Variants of a minibinder against a Leptospira DUF952 protein

The target was a DUF952 domain-containing protein from Leptospira.

Target sequence: MVESLKNYIYNIASKKDYEEAIKNGFYITDSLAKEGFIHSSKKNQVEDTANRIFSGRTDLVLLVVNTEKLKSELKYEASDSSKFSKENGKNIFPHIFGSLNMDAVEKVYEIAPDEEGKFRFPFLD

Starting binder sequence: DDEDEGLNDEEKEEKMEDLLEDAEKELAKSPNDSFRKALKIFKKALKFLKKLKNKKKKRRALKTSLREFKEPFEQFLRKQQ

In silico complex, binder last:
Amino acid sequence: MVESLKNYIYNIASKKDYEEAIKNGFYITDSLAKEGFIHSSKKNQVEDTANRIFSGRTDLVLLVVNTEKLKSELKYEASDSSKFSKENGKNIFPHIFGSLNMDAVEKVYEIAPDEEGKFRFPFLD
Amino acid sequence: DDEDEGLNDEEKEEKMEDLLEDAEKELAKSPNDSFRKALKIFKKALKFLKKLKNKKKKRRALKTSLREFKEPFEQFLRKQQ
């Protein structure tokens, strides 16, 4: 709470999509066009997202997005397909209602599964 | 765009179809891999949205798609200069 001046959200993208986004200055996804928003994750959600959605992928980057720099509207919404309980707010995910302007991305990490086949992001602590 | 706010879902679909057709013609004149990918994404999405029965989700996605496709298309056109 005391660090509310800077809030971060996290996106997982392929290296190819990231490279195209850097060239264009913005990042778009199938979900933006089909659902009206880009799916994103809070810090306490992104590791689980990586392991559930992106299992086995080695061509990925993790984008650390500063929400204060986003040009598109950001909303935190319940996911209908969330596996998380509504308790503790873990079924509430950030949704970006527009393209992600790349100047809002402050850090980029290459990510891949560890020896056990799991994504772990200790560098976010 | 304010003009898009006054369109119903069928009118937004038609406008989106027209924009995608125009963009396809321009891409054929001047190939661009990044724009081709954007065009593919929005074309696939429009096909999906035409079949979508949930009116609230369809309206939300059509509004966003129409707004968000214009910027890549305009950027693409500017780079042709």
């Amino acid at each position: 709470m005391v660090e509310s001046l800077k809030n971060y959200i996290y996106n997982i993208a392929s290296k190819k999509d990231y490279e195209e986004a850097i060239k264009n200055g913005f990042y778009i996804t199938d979900s933006l066009a089909k659902e009206g928003f880009i799916h994103s994750s809070k810090k306490n959600q992104v590791e689980d997202t990586a392991n559930r959605i992106f299992s086995g992928r080695t061509d990925l980057v993790l984008l650390v997005v500063n929400t204060e720099k986003l040009k598109s509207e950001l909303k935190y919404e319940a996911s209908d397909s969330s596996k998380f309980s509504k308790e503790n707010g873990k079924n509430i995910f950030p949704h970006i209602f527009g393209s992600l302007n790349m100047d809002a991305v402050e850090k980029v990490y290459e990510i891949a599964p560890d020896e056990e086949g799991k994504f772990r992001f200790p560098f976010l602590d | 765009d304010d003009e898009d706010e006054g369109l119903n879902d069928e009118e937004k679909e038609e406008k989106m179809e027209d924009l995608l057709e125009d963009a396809e013609k321009e891409l054929a004149k001047s190939p661009n891999d990044s724009f081709r990918k954007a065009l593919k994404i929005f074309k696939k999405a429009l096909k999906f949205l035409k079949k979508l029965k949930n009116k609230k989700k369809k309206r939300r996605a059509l509004k966003t798609s129409l707004r968000e496709f214009k910027e890549p298309f305009e950027q693409f056109l500017r780079k042709q200069q």

The structures and binding effects described here, however plausible, were computed rather than measured.

The first trial combined S34N and A45D in the binder's second helix. Ser34 only grazed target Glu20 and Asn24, while Ala45 rested against target Ala33 and Lys34. If both mutations were introduced, binding was predicted to weaken greatly. No reliable bound arrangement emerged. An aspartate may have been too large and polar for the close fit at position 45, although its effect could not be separated from that of S34N.

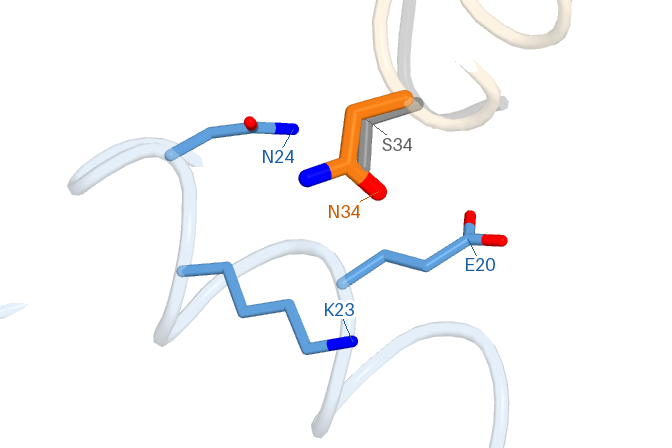
S34N is overlaid on the parent's pose near target Glu20, Lys23 and Asn24, with the old side chain gray, the new one orange and target residues blue. The close-ups each come from a single predicted structure, whose polar contacts are dashed; only those that persist from model to model count as bonds in the text.

The second trial paired E26I, at a first-helix site with no lasting target contact, with A45L, replacing the alanine beside target Ala33 and Lys34. The variant's predicted binding fell far short of the parent sequence's, and its placement was uncertain. Neither mutation was tested alone, but the results with both aspartate and leucine suggested that position 45 had room only for a small side chain.

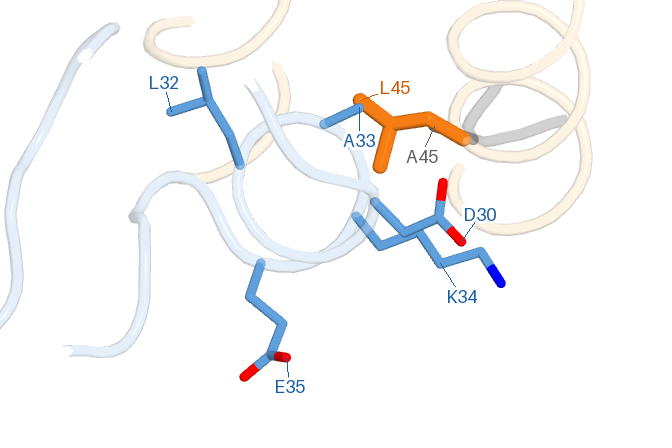
A45L is overlaid on the parent's pose beside target Asp30, Leu32, Ala33, Lys34 and Glu35.

The third trial made E68V in the third helix. Binder Glu68 lay against target Leu32 and Gly98 and formed hydrogen bonds with Ser99, including its backbone. The expected effect on affinity was strongly detrimental. New contacts could not be assigned, but a short, nonpolar valine presumably could not replace the carboxylate's hydrogen bonds to this target loop.

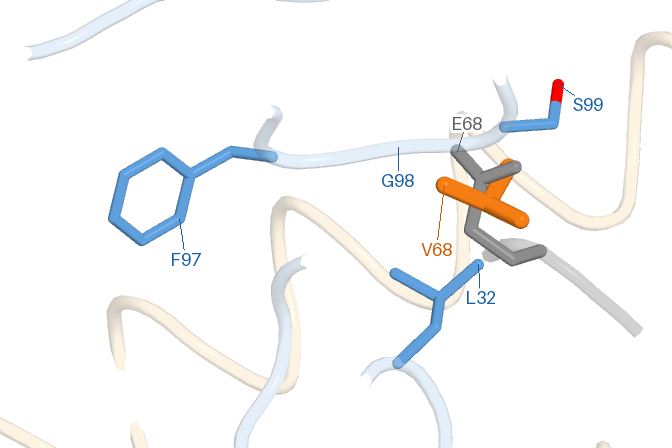
E68V is shown with target Leu32, Phe97, Gly98 and Ser99.

The fourth trial, R60A, replaced a third-helix arginine that formed a salt bridge with target Glu77 and leaned on Phe97, close to the like charge of target Lys75. In this binder, the mutation sharply reduced predicted binding and left no well-defined complex. The ion pair and aromatic contact were probably worth more than any relief from charge repulsion.

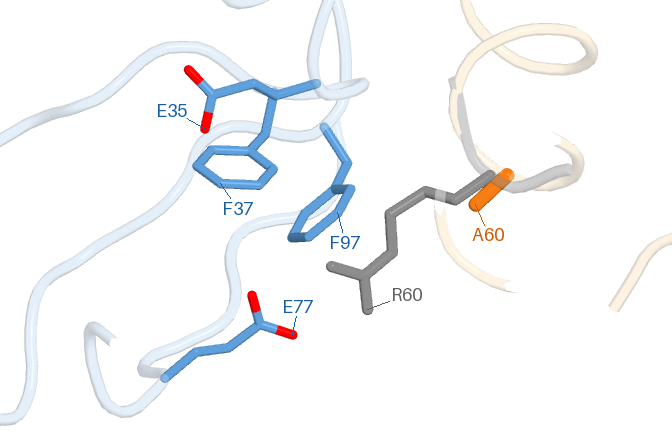
R60A is overlaid on the parent's pose among target Glu35, Phe37, Glu77 and Phe97.

The fifth trial joined E68V to Q75R. Binder Glu68 bonded to target Ser99, and Gln75, farther along the third helix, to the backbone of target Asn24. With both replaced, binding was expected to become much weaker. The binder had no dependable position. Since E68V alone had caused a large loss, the result showed only that Q75R did not compensate.

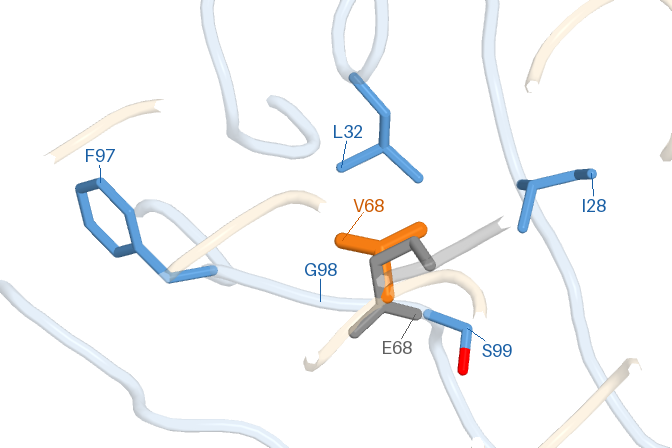
E68V is shown with target Ile28, Leu32, Phe97, Gly98 and Ser99.

The sixth trial introduced T64N in the third helix, where the threonine touched target Leu32 and Gly36 and hydrogen-bonded to the Gly36 backbone. In modelled binding, the variant greatly underperformed the parent sequence, and its interface was unresolved. Asparagine can also form hydrogen bonds, but its different reach and shape probably fitted poorly so near the target's main chain.

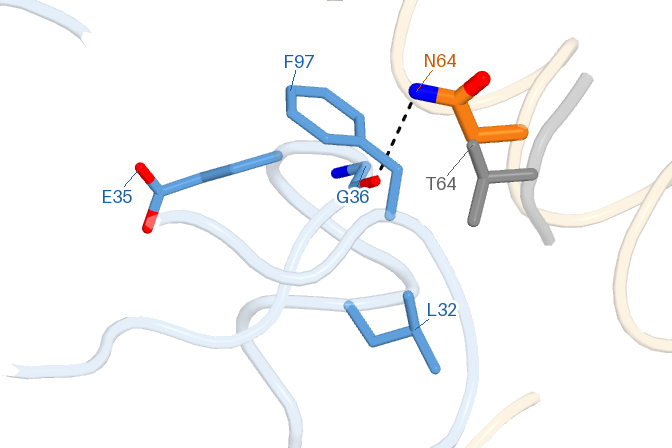
T64N is shown with target Leu32, Glu35, Gly36 and Phe97.

The seventh trial combined F42A and E68Y. Phe42, in the second helix, contacted target Ala33, while Glu68 engaged target Leu32, Gly98 and Ser99. The computed effect on affinity was severely detrimental, with no credible docking. Lost hydrophobic bulk at position 42, a large ring in place of the carboxylate at 68, or both could have been responsible.

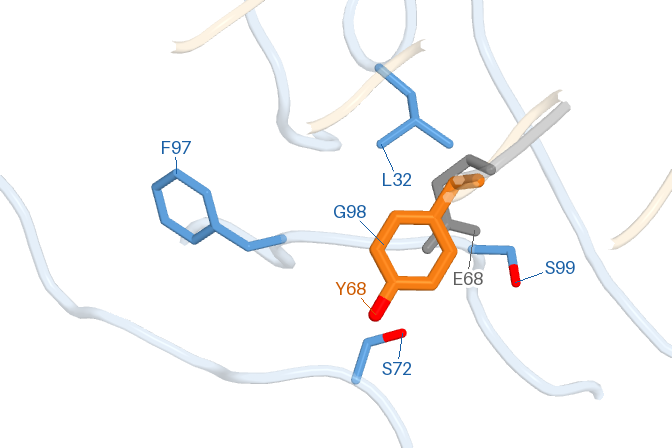
E68Y is overlaid on the parent's pose near target Leu32, Ser72, Phe97, Gly98 and Ser99.

The eighth trial, F48L, altered a second-helix residue lying against target Lys34. This mutation greatly reduced predicted binding, and the new contacts were uncertain. A flat aromatic ring may have covered the long lysine side chain better than a branched leucine could.

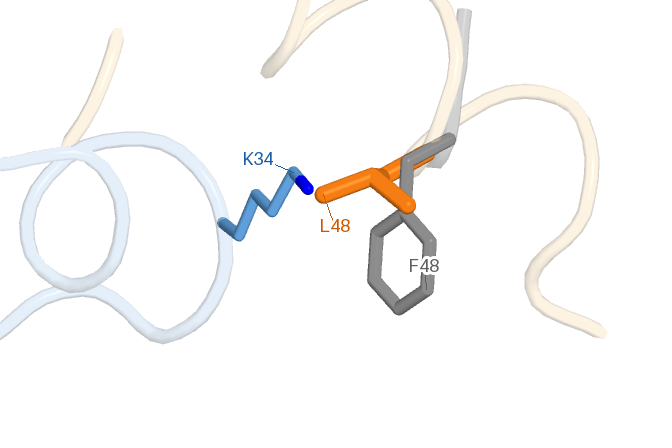
F48L is overlaid on the parent's pose next to target Lys34.

The ninth trial made A38I in the second helix, where the alanine scarcely reached target Ile28. If isoleucine was introduced, binding was predicted to improve greatly. Ile38 now met target Phe26, although the salt bridge from binder Lys37 to target Asp17 and the hydrogen bond from binder Gln75 to target Asn24 disappeared. Filling space beside a hydrophobic loop apparently outweighed those polar contacts. This variant replaced the starting design as the parent sequence.

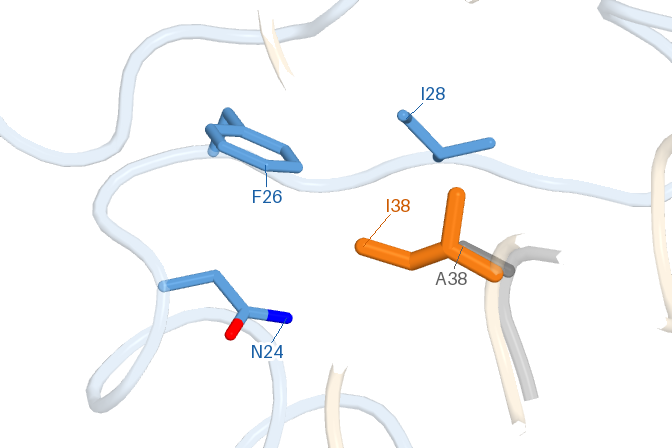
A38I is shown with target Asn24, Phe26 and Ile28.

The tenth trial, I38Q, exchanged the isoleucine that touched target Phe26. The variant's predicted binding lagged far behind that of the parent sequence, without a settled bound geometry. Being larger than alanine was evidently insufficient, and a polar amide was probably a poor partner for the aromatic ring.

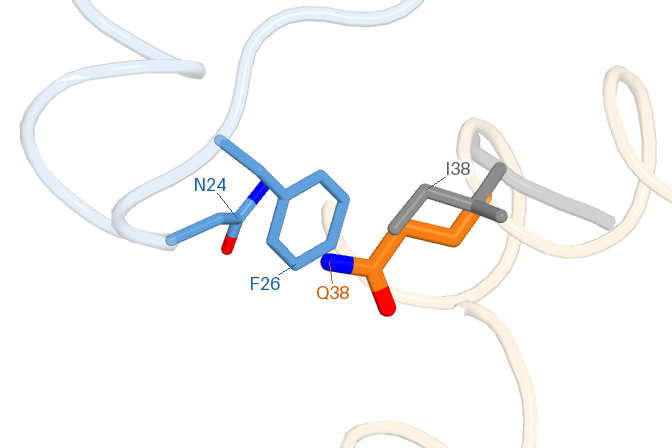
I38Q is shown with target Asn24 and Phe26.

The eleventh trial made E68H, at the glutamate that still touched target Leu32 and Gly98 and bonded to the Ser99 backbone. The expected effect on affinity was strongly unfavorable. No trustworthy interface was obtained. Histidine, though polar, likely lacked the reach and hydrogen-bond geometry of glutamate.

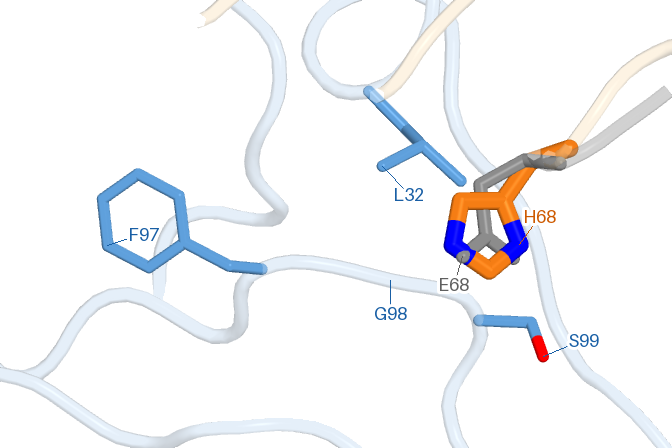
E68H is shown with target Leu32, Phe97, Gly98 and Ser99.

The twelfth trial placed A61Y and P72W in the third helix. Ala61 sat against target Glu35, and Pro72 against target Phe26. Together the mutations cut predicted binding sharply and left the binder's orientation in doubt. Either large ring could have crowded a site previously occupied by a compact residue.

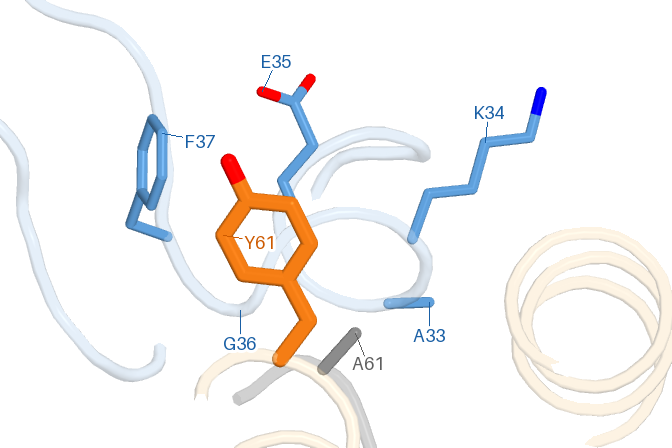
A61Y is shown with target Ala33, Lys34, Glu35, Gly36 and Phe37.

The thirteenth trial combined I41N and P72I. Ile41, in the second helix, touched target Ile28, while Pro72 met target Phe26. If both mutations were made, binding was expected to stay about the same, and the parent sequence was retained. Asn41 hydrogen-bonded to target Asp30, Ile72 kept the Phe26 contact, and binder Ile38 reached target Ile28. Binder Ser34 and Ser65 lost their hydrogen bonds to target Glu20 and Ala33, respectively, and Thr64 drew away from target Leu32. Gains and losses may have cancelled.

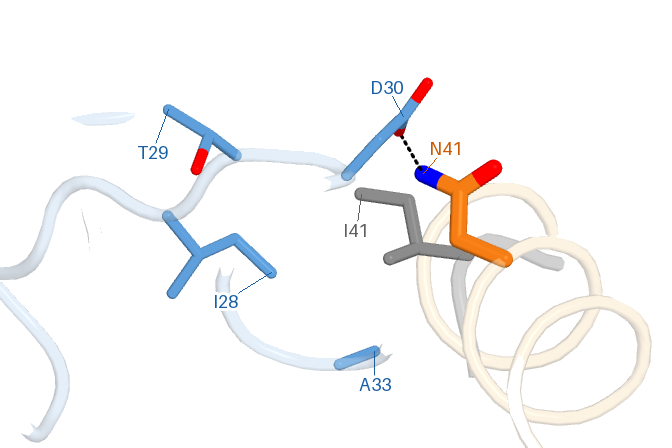
I41N is shown with target Ile28, Thr29, Asp30 and Ala33.

The fourteenth trial, I38M with E68M, changed the binder's partners for target Phe26 and Ser99. This variant was predicted to bind far less well than the parent sequence, and no clear binding mode appeared. Methionine could not reproduce the carboxylate's hydrogen bonding at position 68, a likely cause, though its flexibility at 38 may also have mattered.

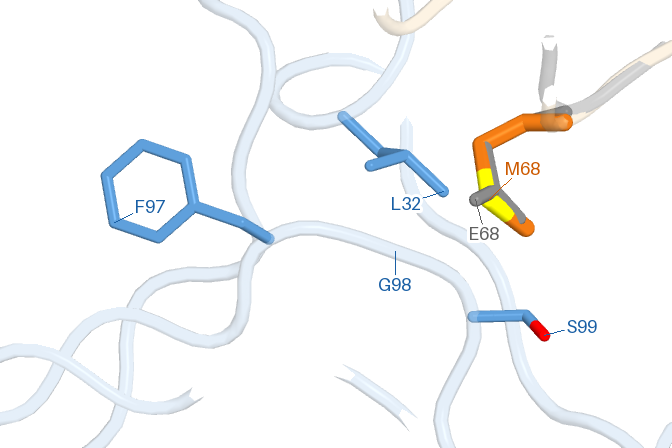
E68M is shown with target Leu32, Phe97, Gly98 and Ser99.

The fifteenth trial made F42V, where the parent's phenylalanine touched target Ile28 and Ala33. The predicted effect on affinity was detrimental. Val42 made no persistent target contact. Binder Lys37, Ile41 and Phe69 gained contacts with target Asp17, Thr29 and Leu32, respectively, while binder Ser34, Glu68 and Pro72 lost theirs with target Glu20, Leu32 and Phe26. Valine seemed too short to span the gap, and the rearrangement did not make up for it.

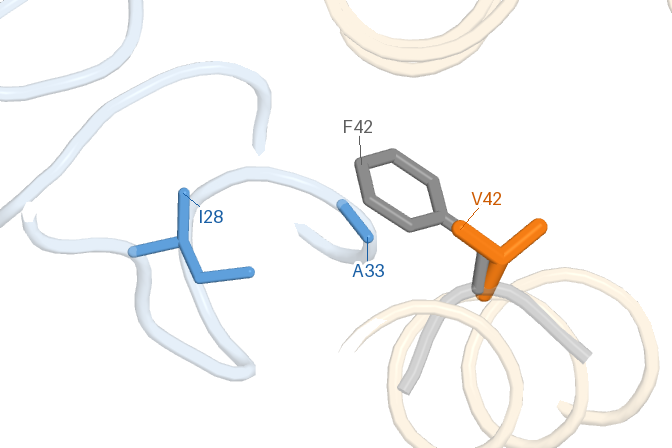
F42V is shown with target Ile28 and Ala33.

The sixteenth trial paired I41L with T64S. Ile41 adjoined target Ile28, and Thr64 fitted against target Leu32 and Gly36, bonding to the latter's backbone. In this binder, the pair greatly lowered computed affinity, and contacts could not be placed reliably. Both mutations preserved chemical character, so shape was the likelier issue, through altered branching at 41 or the missing methyl group at 64.

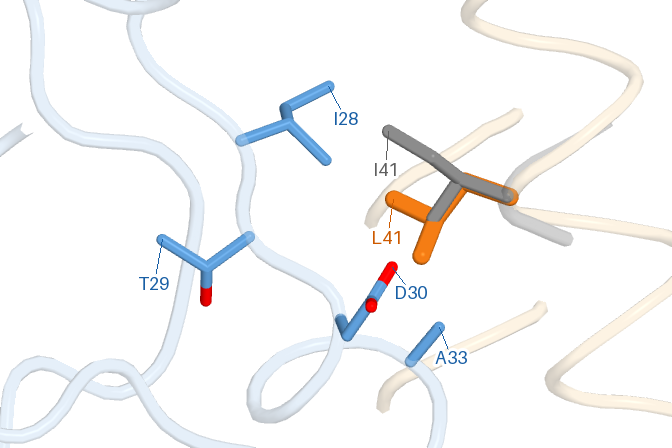
I41L is overlaid on the parent's pose near target Ile28, Thr29, Asp30 and Ala33.

The seventeenth trial combined D18Q and P72I. Asp18, in the first helix, had no regular target partner, whereas Pro72 touched target Phe26. With both introduced, binding was predicted to improve, and both were kept. Gln18 likewise made no lasting contact, and Ile72 lay against Phe26. Binder Ile38 and Ser65 gained packing with target Ile28 and Ala33, respectively, while Thr64 lost its contact with target Leu32. Isoleucine may have suited both the helix and the aromatic neighbor better than proline, but neither mutation was isolated, and P72I had brought no net gain alongside I41N.

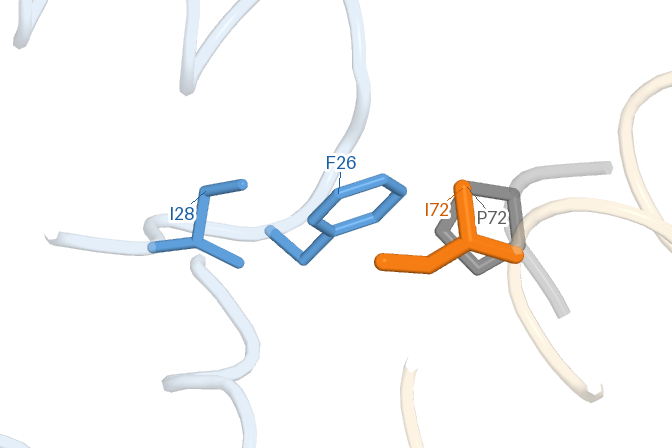
P72I is shown with target Phe26 and Ile28.

The best design overall carried D18Q, A38I and P72I. Its interface was modelled with confidence, and its predicted binding was far better than that of the starting design.

Final binder sequence: DDEDEGLNDEEKEEKMEQLLEDAEKELAKSPNDSFRKILKIFKKALKFLKKLKNKKKKRRALKTSLREFKEIFEQFLRKQQ

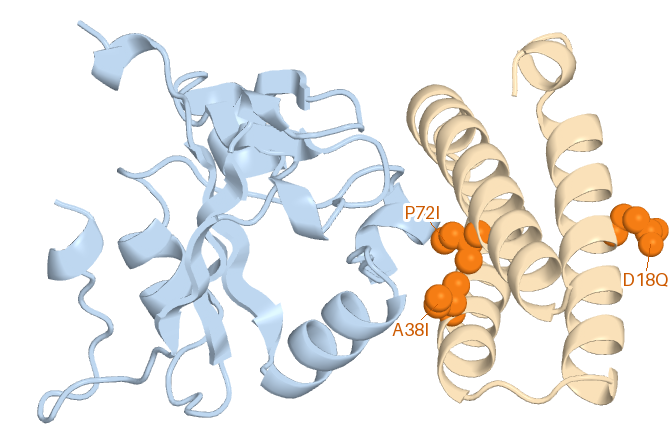
The final complex is shown with the target pale blue, the binder pale orange, and the side chains changed by D18Q, A38I and P72I as orange spheres.

For this target, the predictions favored a binder whose second and third helices presented hydrophobic side chains to target Phe26 and Ile28, with isoleucine at position 38 and, less certainly, at 72. They preferred phenylalanine at binder positions 42 and 48, against target Ala33 and Lys34. They also favored keeping three polar binder residues: Arg60 beside target Glu77 and Phe97, Thr64 at the backbone of target Gly36, and Glu68 at target Ser99. Paired mutations suggested that binder positions 45 and 61 should remain small. The changes to avoid were a polar side chain at 38, smaller aliphatic residues in place of the two phenylalanines, and loss of the particular shapes and bonding groups at 60, 64 and 68.